# Side-chain substitutions in a minibinder against a DUF1048 protein

The target is a DUF1048 domain-containing protein from unclassified Bacillota, possibly a single domain of it: MVEELMNRYWDMAMESGPDLEGFVKRAAAGEFGPVSRADITAFLREVEAITIANIETKASEGGVFARMKDEVIQETRAQINELIEKYGEM

The starting design is a 67-residue minibinder: SRPARELSRLLQGDPSSPAEEEIRRLERAIESGEGSEAVRAELARLQRGVENWQNALDEVVEEAEQQ

Co-folded model of the target and the binder:
């Protein structure tokens, strides 16, 4: 299920831009078939991990990402945790 | 901050790696004569998506550099 959600999310992000909360709302509403709150949690943790790795990579190249690395990571974790509280489970 | 939120949002949906892999697959299909209207349309869609994402990221990075 997580892999299916990941594929759908990337396709949506390419077509209409990244809107993670909008995607999770649609998943929770059943638009992609039966998706449990545990599935949503696992999906969101995977997005978080990929995003943080990407932030680290870009920060290693210097510039804005190096200067703002910790803040961007903190914002990512906060946003993911809020979505898990709302649509997932702990 | 707003720039940090926007950078986070954009990187949450970074299509570069999965899109780049699929773009190469479609380009190989066209080169080997397996190109169809659907294959070419999908290639154009992926290229446009990556370009739009990169332009959006460049705008946020430029704004953040002015701080």
């Amino acid at each position: 299920m997580v892999e299916e959600l990941m594929n759908r999310y990337w396709d949506m992000a390419m077509e209409s831009g990244p809107d993670l909360e909008g995607f999770v709302k649609r998943a929770a509403a059943g638009e992609f078939g039966p998706v449990s709150r545990a599935d949503i949690t696992a999906f969101l943790r995977e997005v978080e991990a990929i995003t943080i790795a990407n932030i680290e990579t870009k920060a290693s190249e210097g510039g804005v990402f190096a200067r703002m690395k910790d803040e961007v990571i903190q914002e990512t974790r906060a946003q993911i945790n809020e979505l898990i509280e709302k649509y997932g489970e702990m | 901050s707003r720039p940090a939120r926007e950078l986070s949002r954009l990187l949450q949906g970074d299509p570069s790696s999965p899109a780049e892999e699929e773009i190469r697959r479609l380009e190989r299909a066209i080169e080997s004569g397996e190109g169809s209207e659907a294959v070419r349309a999908e290639l154009a869609r992926l290229q446009r998506g990556v370009e739009n994402w990169q332009n959006a990221l460049d705008e946020v990075v430029e704004e953040a550099e002015q701080q």

The site is largely helical. It includes one hydrophobic patch around target Trp10, Ala13 and Met14 and another around Val64, Phe65 and Val72, together with polar residues such as Thr51, Asn54, Glu71, Thr76 and Gln79. The binder approaches through its first helix, the following loop and parts of its second and third helices.

All structures and binding outcomes described here are computed, not measured. Each mutant is compared with its parent, the best design at that point.

## R9E/Q12E/D14P

In our computational screen, R9E/Q12E/D14P is predicted to weaken binding greatly. In the binder's first helix, Glu9 loses the hydrogen bond from Arg9 to the backbone of target Pro18, and Glu12 stays against target Thr51 but no longer bonds to Gln79. In the loop, binder Pro14 exchanges a hydrogen bond to target Asn54 for packing against Trp10, Ala13 and Met14. The lost polar contacts plausibly outweigh this packing.

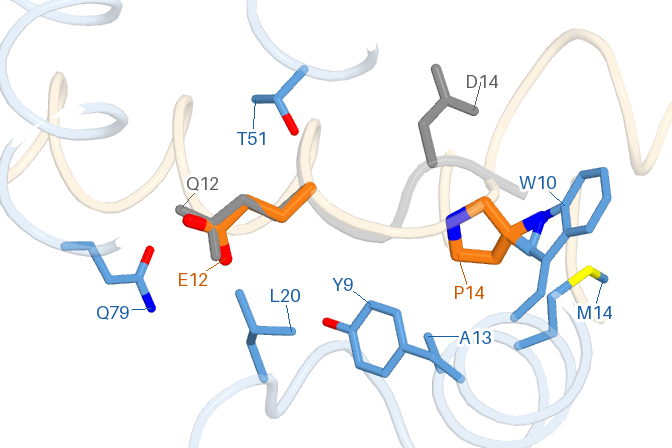
Q12E and D14P near target Trp10, Met14, Thr51 and Gln79, with old side chains in gray, new ones in orange and target residues in blue. These views use one predicted model apiece and draw its polar contacts as dashes; a bond that most other predictions lack is treated as absent in the text.

## L57A/A64R

Mutant L57A/A64R has lower predicted affinity than the parent. In the binder's third helix, Ala57 gives up a glancing contact with target Phe65, while Arg64 still rests on target Val64 but loses the backbone hydrogen bond to Arg67. Binder Arg9 and Asp14 also lose their hydrogen bonds, suggesting a shift across the interface.

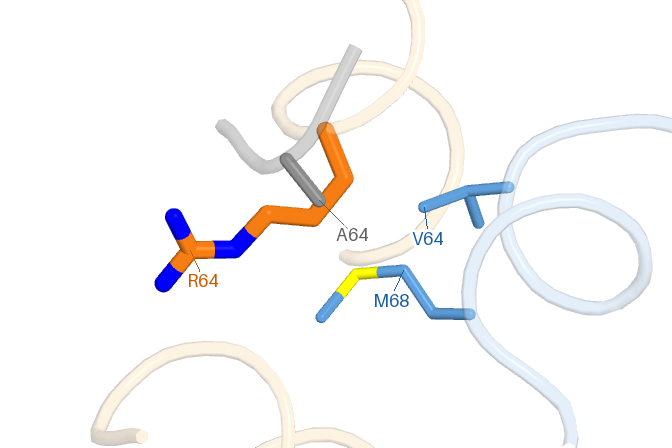
A64R beside target Val64 and Met68.

## Q12L/P15F/W53F

Altering the binder by Q12L/P15F/W53F tightens its modelled grip. Binder Leu12 gives up the glutamine's hydrogen bond to target Gln79, but nestles among target Leu20, Thr51, Thr76, Gln79 and Ile80 and bonds through its backbone to Tyr9. In the second helix, binder Phe15 covers target Trp10, Ala13 and Met14, where proline reaches only Met14. Binder Phe53 makes no lasting contact, whereas tryptophan grazes target Lys58. Greater burial of nonpolar surface probably explains the gain, although no substitution is isolated. This mutant becomes the parent.

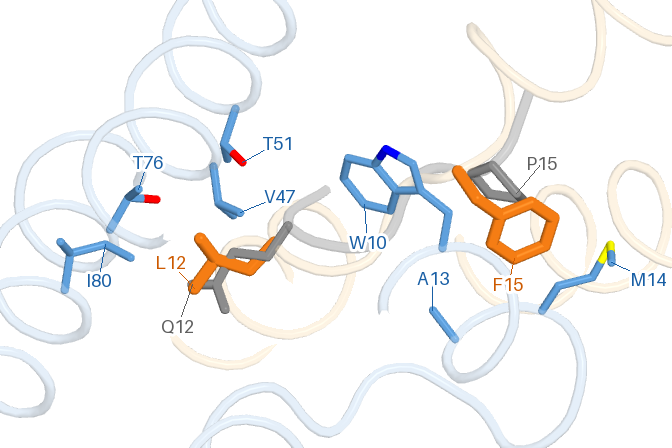
Q12L and P15F among target Trp10, Ala13, Met14, Thr51, Thr76 and Ile80.

## L7R/L10A/L12M

L7R/L10A/L12M is predicted to weaken binding severely, and the mutant cannot be placed reliably on the target. In the parent, binder Leu7 lies against target Phe65 and Val72, binder Leu10 brushes target Pro18, and binder Leu12 fills the pocket beside target Ile80. A charge on the hydrophobic patch is a likely liability, but its effect cannot be separated from the other two substitutions.

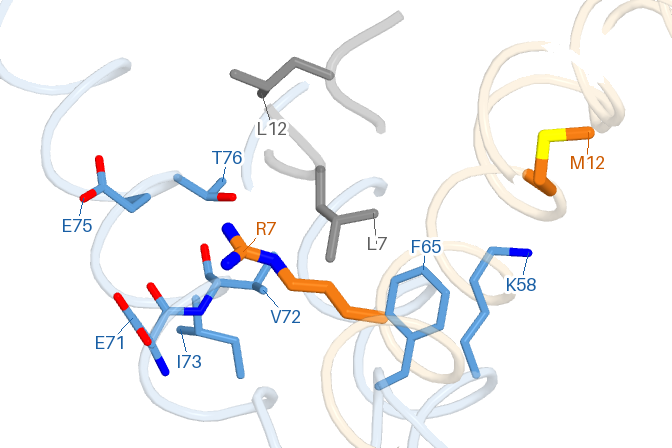
L12M and L7R, superimposed on the parent's pose, near target Phe65, Val72 and Thr76.

## D14N/L57P/E65A

The computed affinity of D14N/L57P/E65A is far below the parent's. Before substitution, binder Asp14 bonds to target Asn54, binder Leu57 skims target Lys58 and Phe65, and binder Glu65 rests on target Val64. No dependable complex emerges afterwards. Proline lacks the amide hydrogen that a helix needs, so it may distort the third helix.

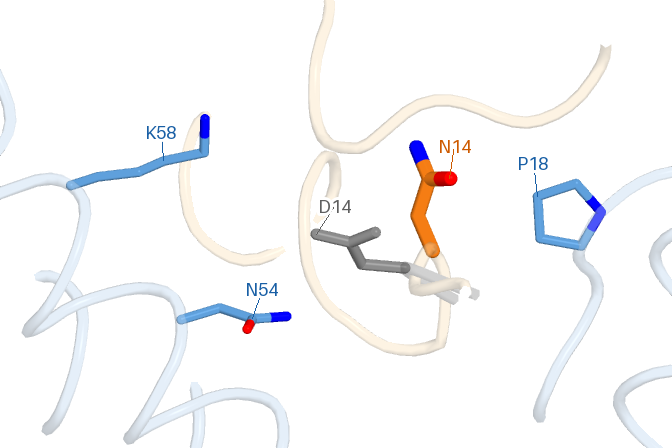
D14N with target Pro18, Asn54 and Lys58.

## S1R/G13W/G49F

With S1R/G13W/G49F, the binder's predicted hold loosens markedly. Binder Arg1 replaces hydrogen bonds to target Glu71 with a salt bridge. Both glycines hardly meet the target, whereas binder Trp13 reaches target Ala13, Gly17 and Pro18, and binder Phe49 reaches target Ala13 and Met14. Although binder Val61 leaves target Phe65, the contacts mostly grow and do not explain the loss. Large rings may strain positions that previously have no side chain.

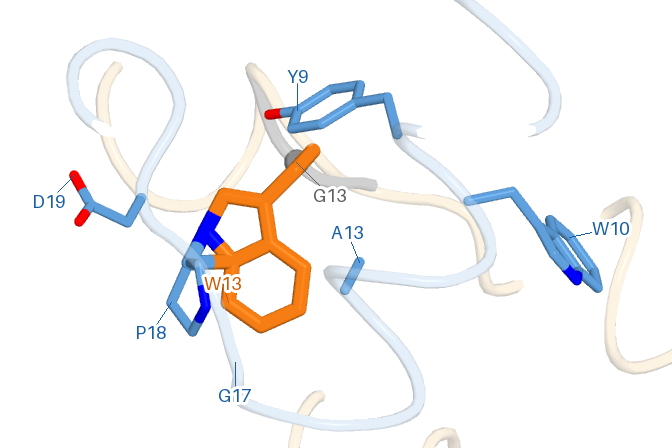
G13W beside target Ala13, Gly17 and Pro18.

## S8A/S16T

Our screen predicts that S8A/S16T strengthens binding. Binder Ala8 gives up the serine's hydrogen bonds to target Thr76 and packs against that residue instead, while staying on Glu75. Binder position 16 has no stable target contact before or after. Elsewhere, binder Arg5 gains a backbone hydrogen bond to target Gln79, and binder Phe15 and Ala19 reach target Pro18 and Met14, respectively. Alanine favors helices and avoids burying a hydroxyl, which may improve the fit, though Thr16 could contribute indirectly. Both substitutions are carried forward.

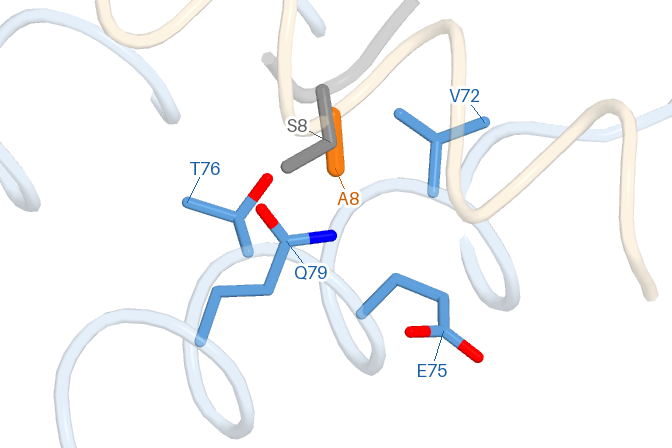
S8A facing target Val72, Glu75, Thr76 and Gln79.

## L7P/R9Q/L11A

Mutant L7P/R9Q/L11A has much lower predicted affinity than the parent, with no trustworthy bound arrangement. Binder Arg9 only grazes target Gln79 in the parent, but binder Leu7 and Leu11 together cover target Ile55, Lys58, Phe65 and Val72. Removing both leucines while placing proline in the first helix probably damages the binding surface and the backbone that presents it.

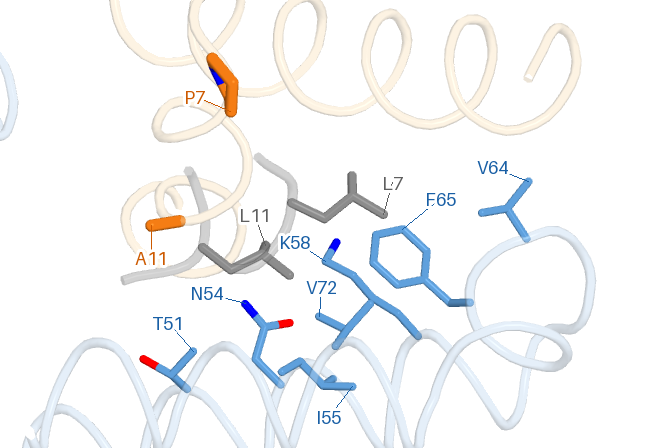
L11A and L7P, laid over the parent's pose, near target Ile55, Lys58, Phe65 and Val72.

## R9A/F15L/A19L

The substitutions R9A/F15L/A19L greatly loosen the modelled grip. Binder Leu15 keeps target Trp10, Ala13 and Pro18 but loses Met14, and binder Arg45 loses its hydrogen bond to the backbone of target Glu15. Binder position 19 still meets target Met14, and binder position 9 remains marginal beside target Gln79. An aromatic ring may span this patch better than leucine, though the contact changes are small for so large a loss.

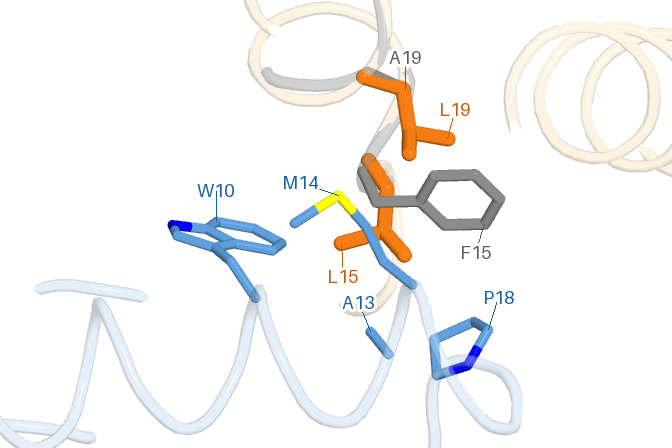
F15L and A19L against target Trp10, Ala13, Met14 and Pro18.

## R5H/R9S/L12Q

R5H/R9S/L12Q is predicted to weaken binding. Binder His5, Ser9 and Gln12 each add a hydrogen bond to target Gln79, and the histidine also bonds to target Glu75. However, binder Gln12, while touching target Leu20, loses the leucine's packing against Thr51, Thr76, Gln79 and Ile80. Polar groups must shed water to pair up, so the new bonds may compensate poorly for lost hydrophobic contact.

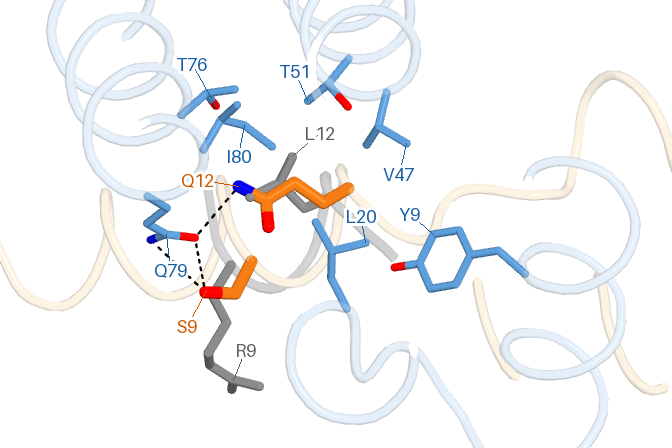
L12Q and R9S near target Leu20, Thr51, Thr76, Gln79 and Ile80.

## R5K/R9A/D14E

Predicted affinity for R5K/R9A/D14E falls far below that of the parent. Binder Lys5 retains the contacts with target Glu75 and Gln79, binder Ala9 still brushes target Gln79, and binder Glu14 keeps the hydrogen bond to target Asn54. The contacts offer no explanation for this result.

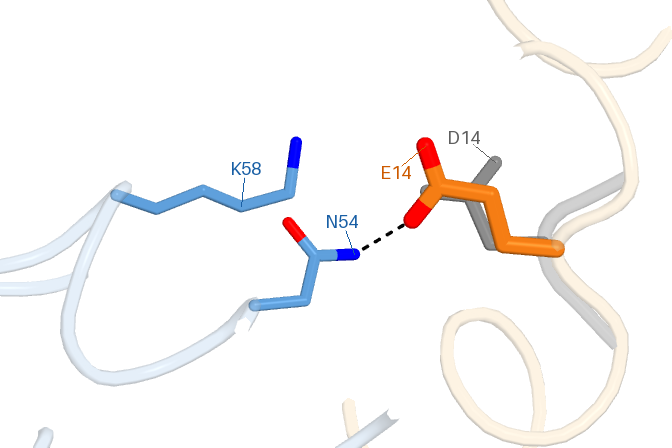
D14E beside target Asn54 and Lys58.

## A8H/V61Y

Altering the binder by A8H/V61Y sharply loosens its predicted grip and leaves its placement uncertain. In the parent, binder Ala8 sits against target Glu75 and Thr76, and binder Val61 against target Val64 and Phe65. Either ring may be too bulky for the space between the helices.

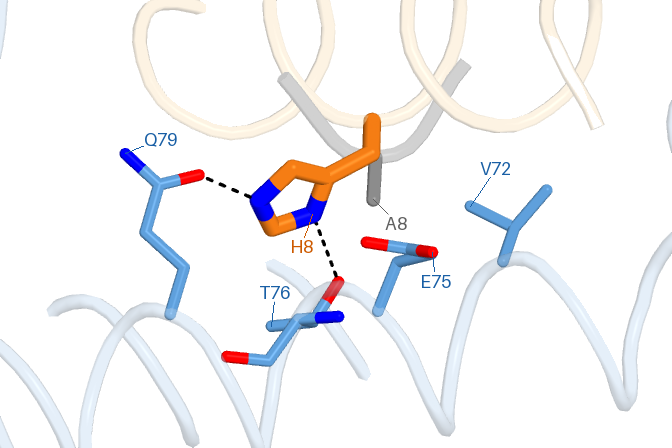
A8H with target Val72, Glu75, Thr76 and Gln79.

## P3W/R5S/E65I

In the screen, P3W/R5S/E65I is predicted to reduce binding. Binder Trp3, like proline, scarcely reaches target Met68. Binder Ser5 adds a hydrogen bond to target Gln79, while binder Ile65 largely withdraws from target Val64. Binder Phe15 and Ala19 also lose target Pro18 and Met14, respectively, so scattered packing losses may outweigh the added bond.

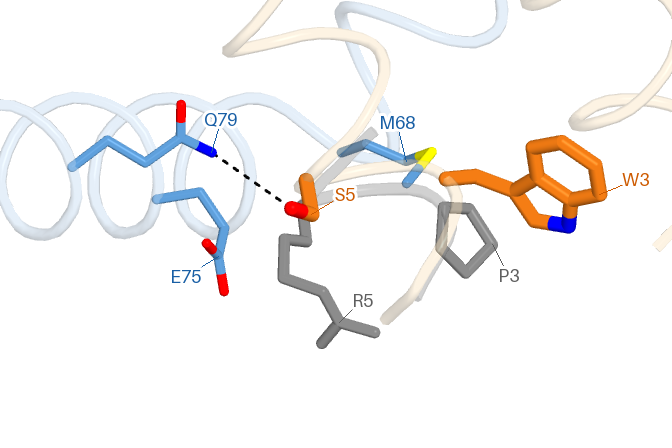
R5S and P3W near target Met68, Glu75 and Gln79.

## A8W/A64Y

Mutant A8W/A64Y has far lower computed affinity than the parent and yields no credible complex. Both binder alanines lie close to the target: Ala8 against target Glu75 and Thr76, and Ala64 against target Val64, with a backbone hydrogen bond to Arg67. Crowding at binder position 8 would fit the histidine mutant too, but each also carries a bulky substitution in the third helix.

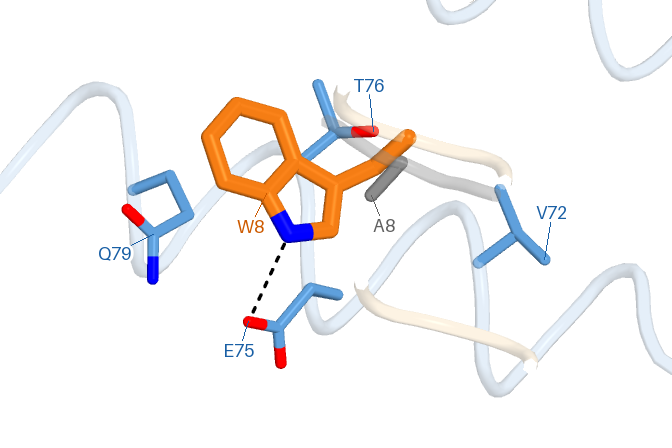
A8W with target Val72, Glu75, Thr76 and Gln79.

## R5A/L12I

R5A/L12I loosens the binder's modelled hold. Binder Ala5 preserves the packing against target Glu75 and the backbone bond to Gln79. Binder Ile12 keeps most of the leucine's contacts but trades target Thr51 for Leu20. The pocket may be sensitive to side-chain branching, although removal of the arginine could equally be responsible.

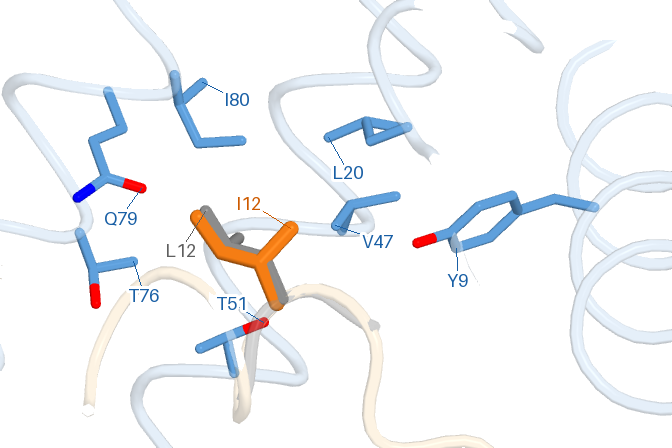
L12I among target Tyr9, Leu20, Thr51, Thr76, Gln79 and Ile80.

## P3L/F15Y/P18Q

P3L/F15Y/P18Q is predicted to strengthen binding. Binder Tyr15 retains the ring's contacts with target Trp10, Ala13, Met14 and Pro18, while binder Gln18 keeps target Trp10 and releases Met14. Binder Leu3, like proline, only skims target Met68, but binder Leu7 now packs against that residue. These modest changes do not clearly explain the gain; replacing two prolines may let the binder's helices settle more favorably. All three substitutions are kept.

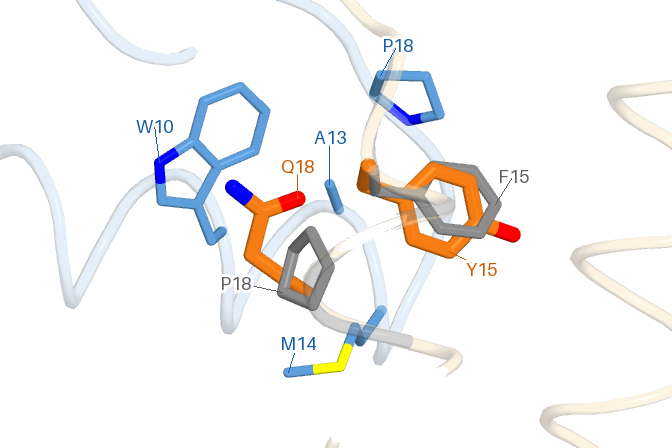
F15Y and P18Q against target Trp10, Ala13, Met14 and Pro18.

## A4S/R9F/E65Q

The predicted affinity of A4S/R9F/E65Q is much lower than the parent's, and its binding mode is unresolved. In the parent, binder Ala4 lies against target Glu71 and Val72, binder Arg9 grazes target Gln79, and binder Glu65 rests on target Val64. A hydroxyl may fit poorly at position 4, or the loss of two charged side chains may matter.

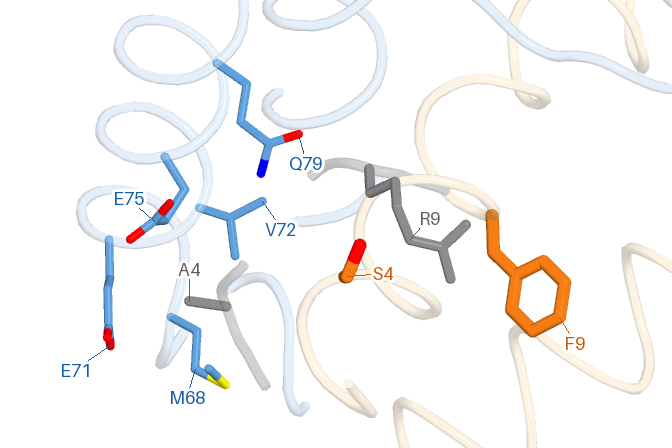
A4S and R9F, superimposed on the parent's pose, near target Glu71, Val72 and Gln79.

## The final design

The best design overall is the P3L/F15Y/P18Q mutant, which differs from the start by P3L/S8A/Q12L/P15Y/S16T/P18Q/W53F. It is predicted to bind far better than the starting design, and its interface is modelled with confidence.

Its sequence is: SRLARELARLLLGDYTSQAEEEIRRLERAIESGEGSEAVRAELARLQRGVENFQNALDEVVEEAEQQ

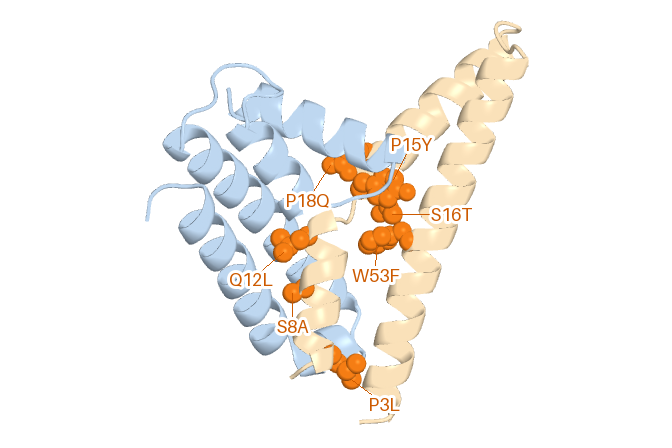
The final complex, with the target in pale blue, the binder in pale orange and side chains that differ from the start as orange spheres.

## What the target wants from a binder

Because every mutant combines substitutions, preferences at single positions remain inferences. The predictions favor a first helix with a nonpolar face: small alanines at binder positions 4 and 8 against target Glu71, Val72, Glu75 and Thr76, leucines at 7 and 11 around target Phe65, and leucine at 12 in the pocket lined by target Leu20, Thr51, Thr76 and Ile80. They also favor an aromatic ring at binder position 15 over target Trp10, Ala13 and Met14, and compact side chains at binder positions 61 and 64 beside target Val64.

Binder Arg5, Arg9, Asp14 and Glu65 appear worth retaining, since every mutant that replaces one is predicted to bind less well, even when the contacts persist. The predictions disfavor mutants with rings at binder positions 8, 13, 49, 61 or 64, new prolines within helices, a charge at position 7 or a polar residue at 12. Overall, they favor close hydrophobic fit over additional hydrogen bonds gained at its expense.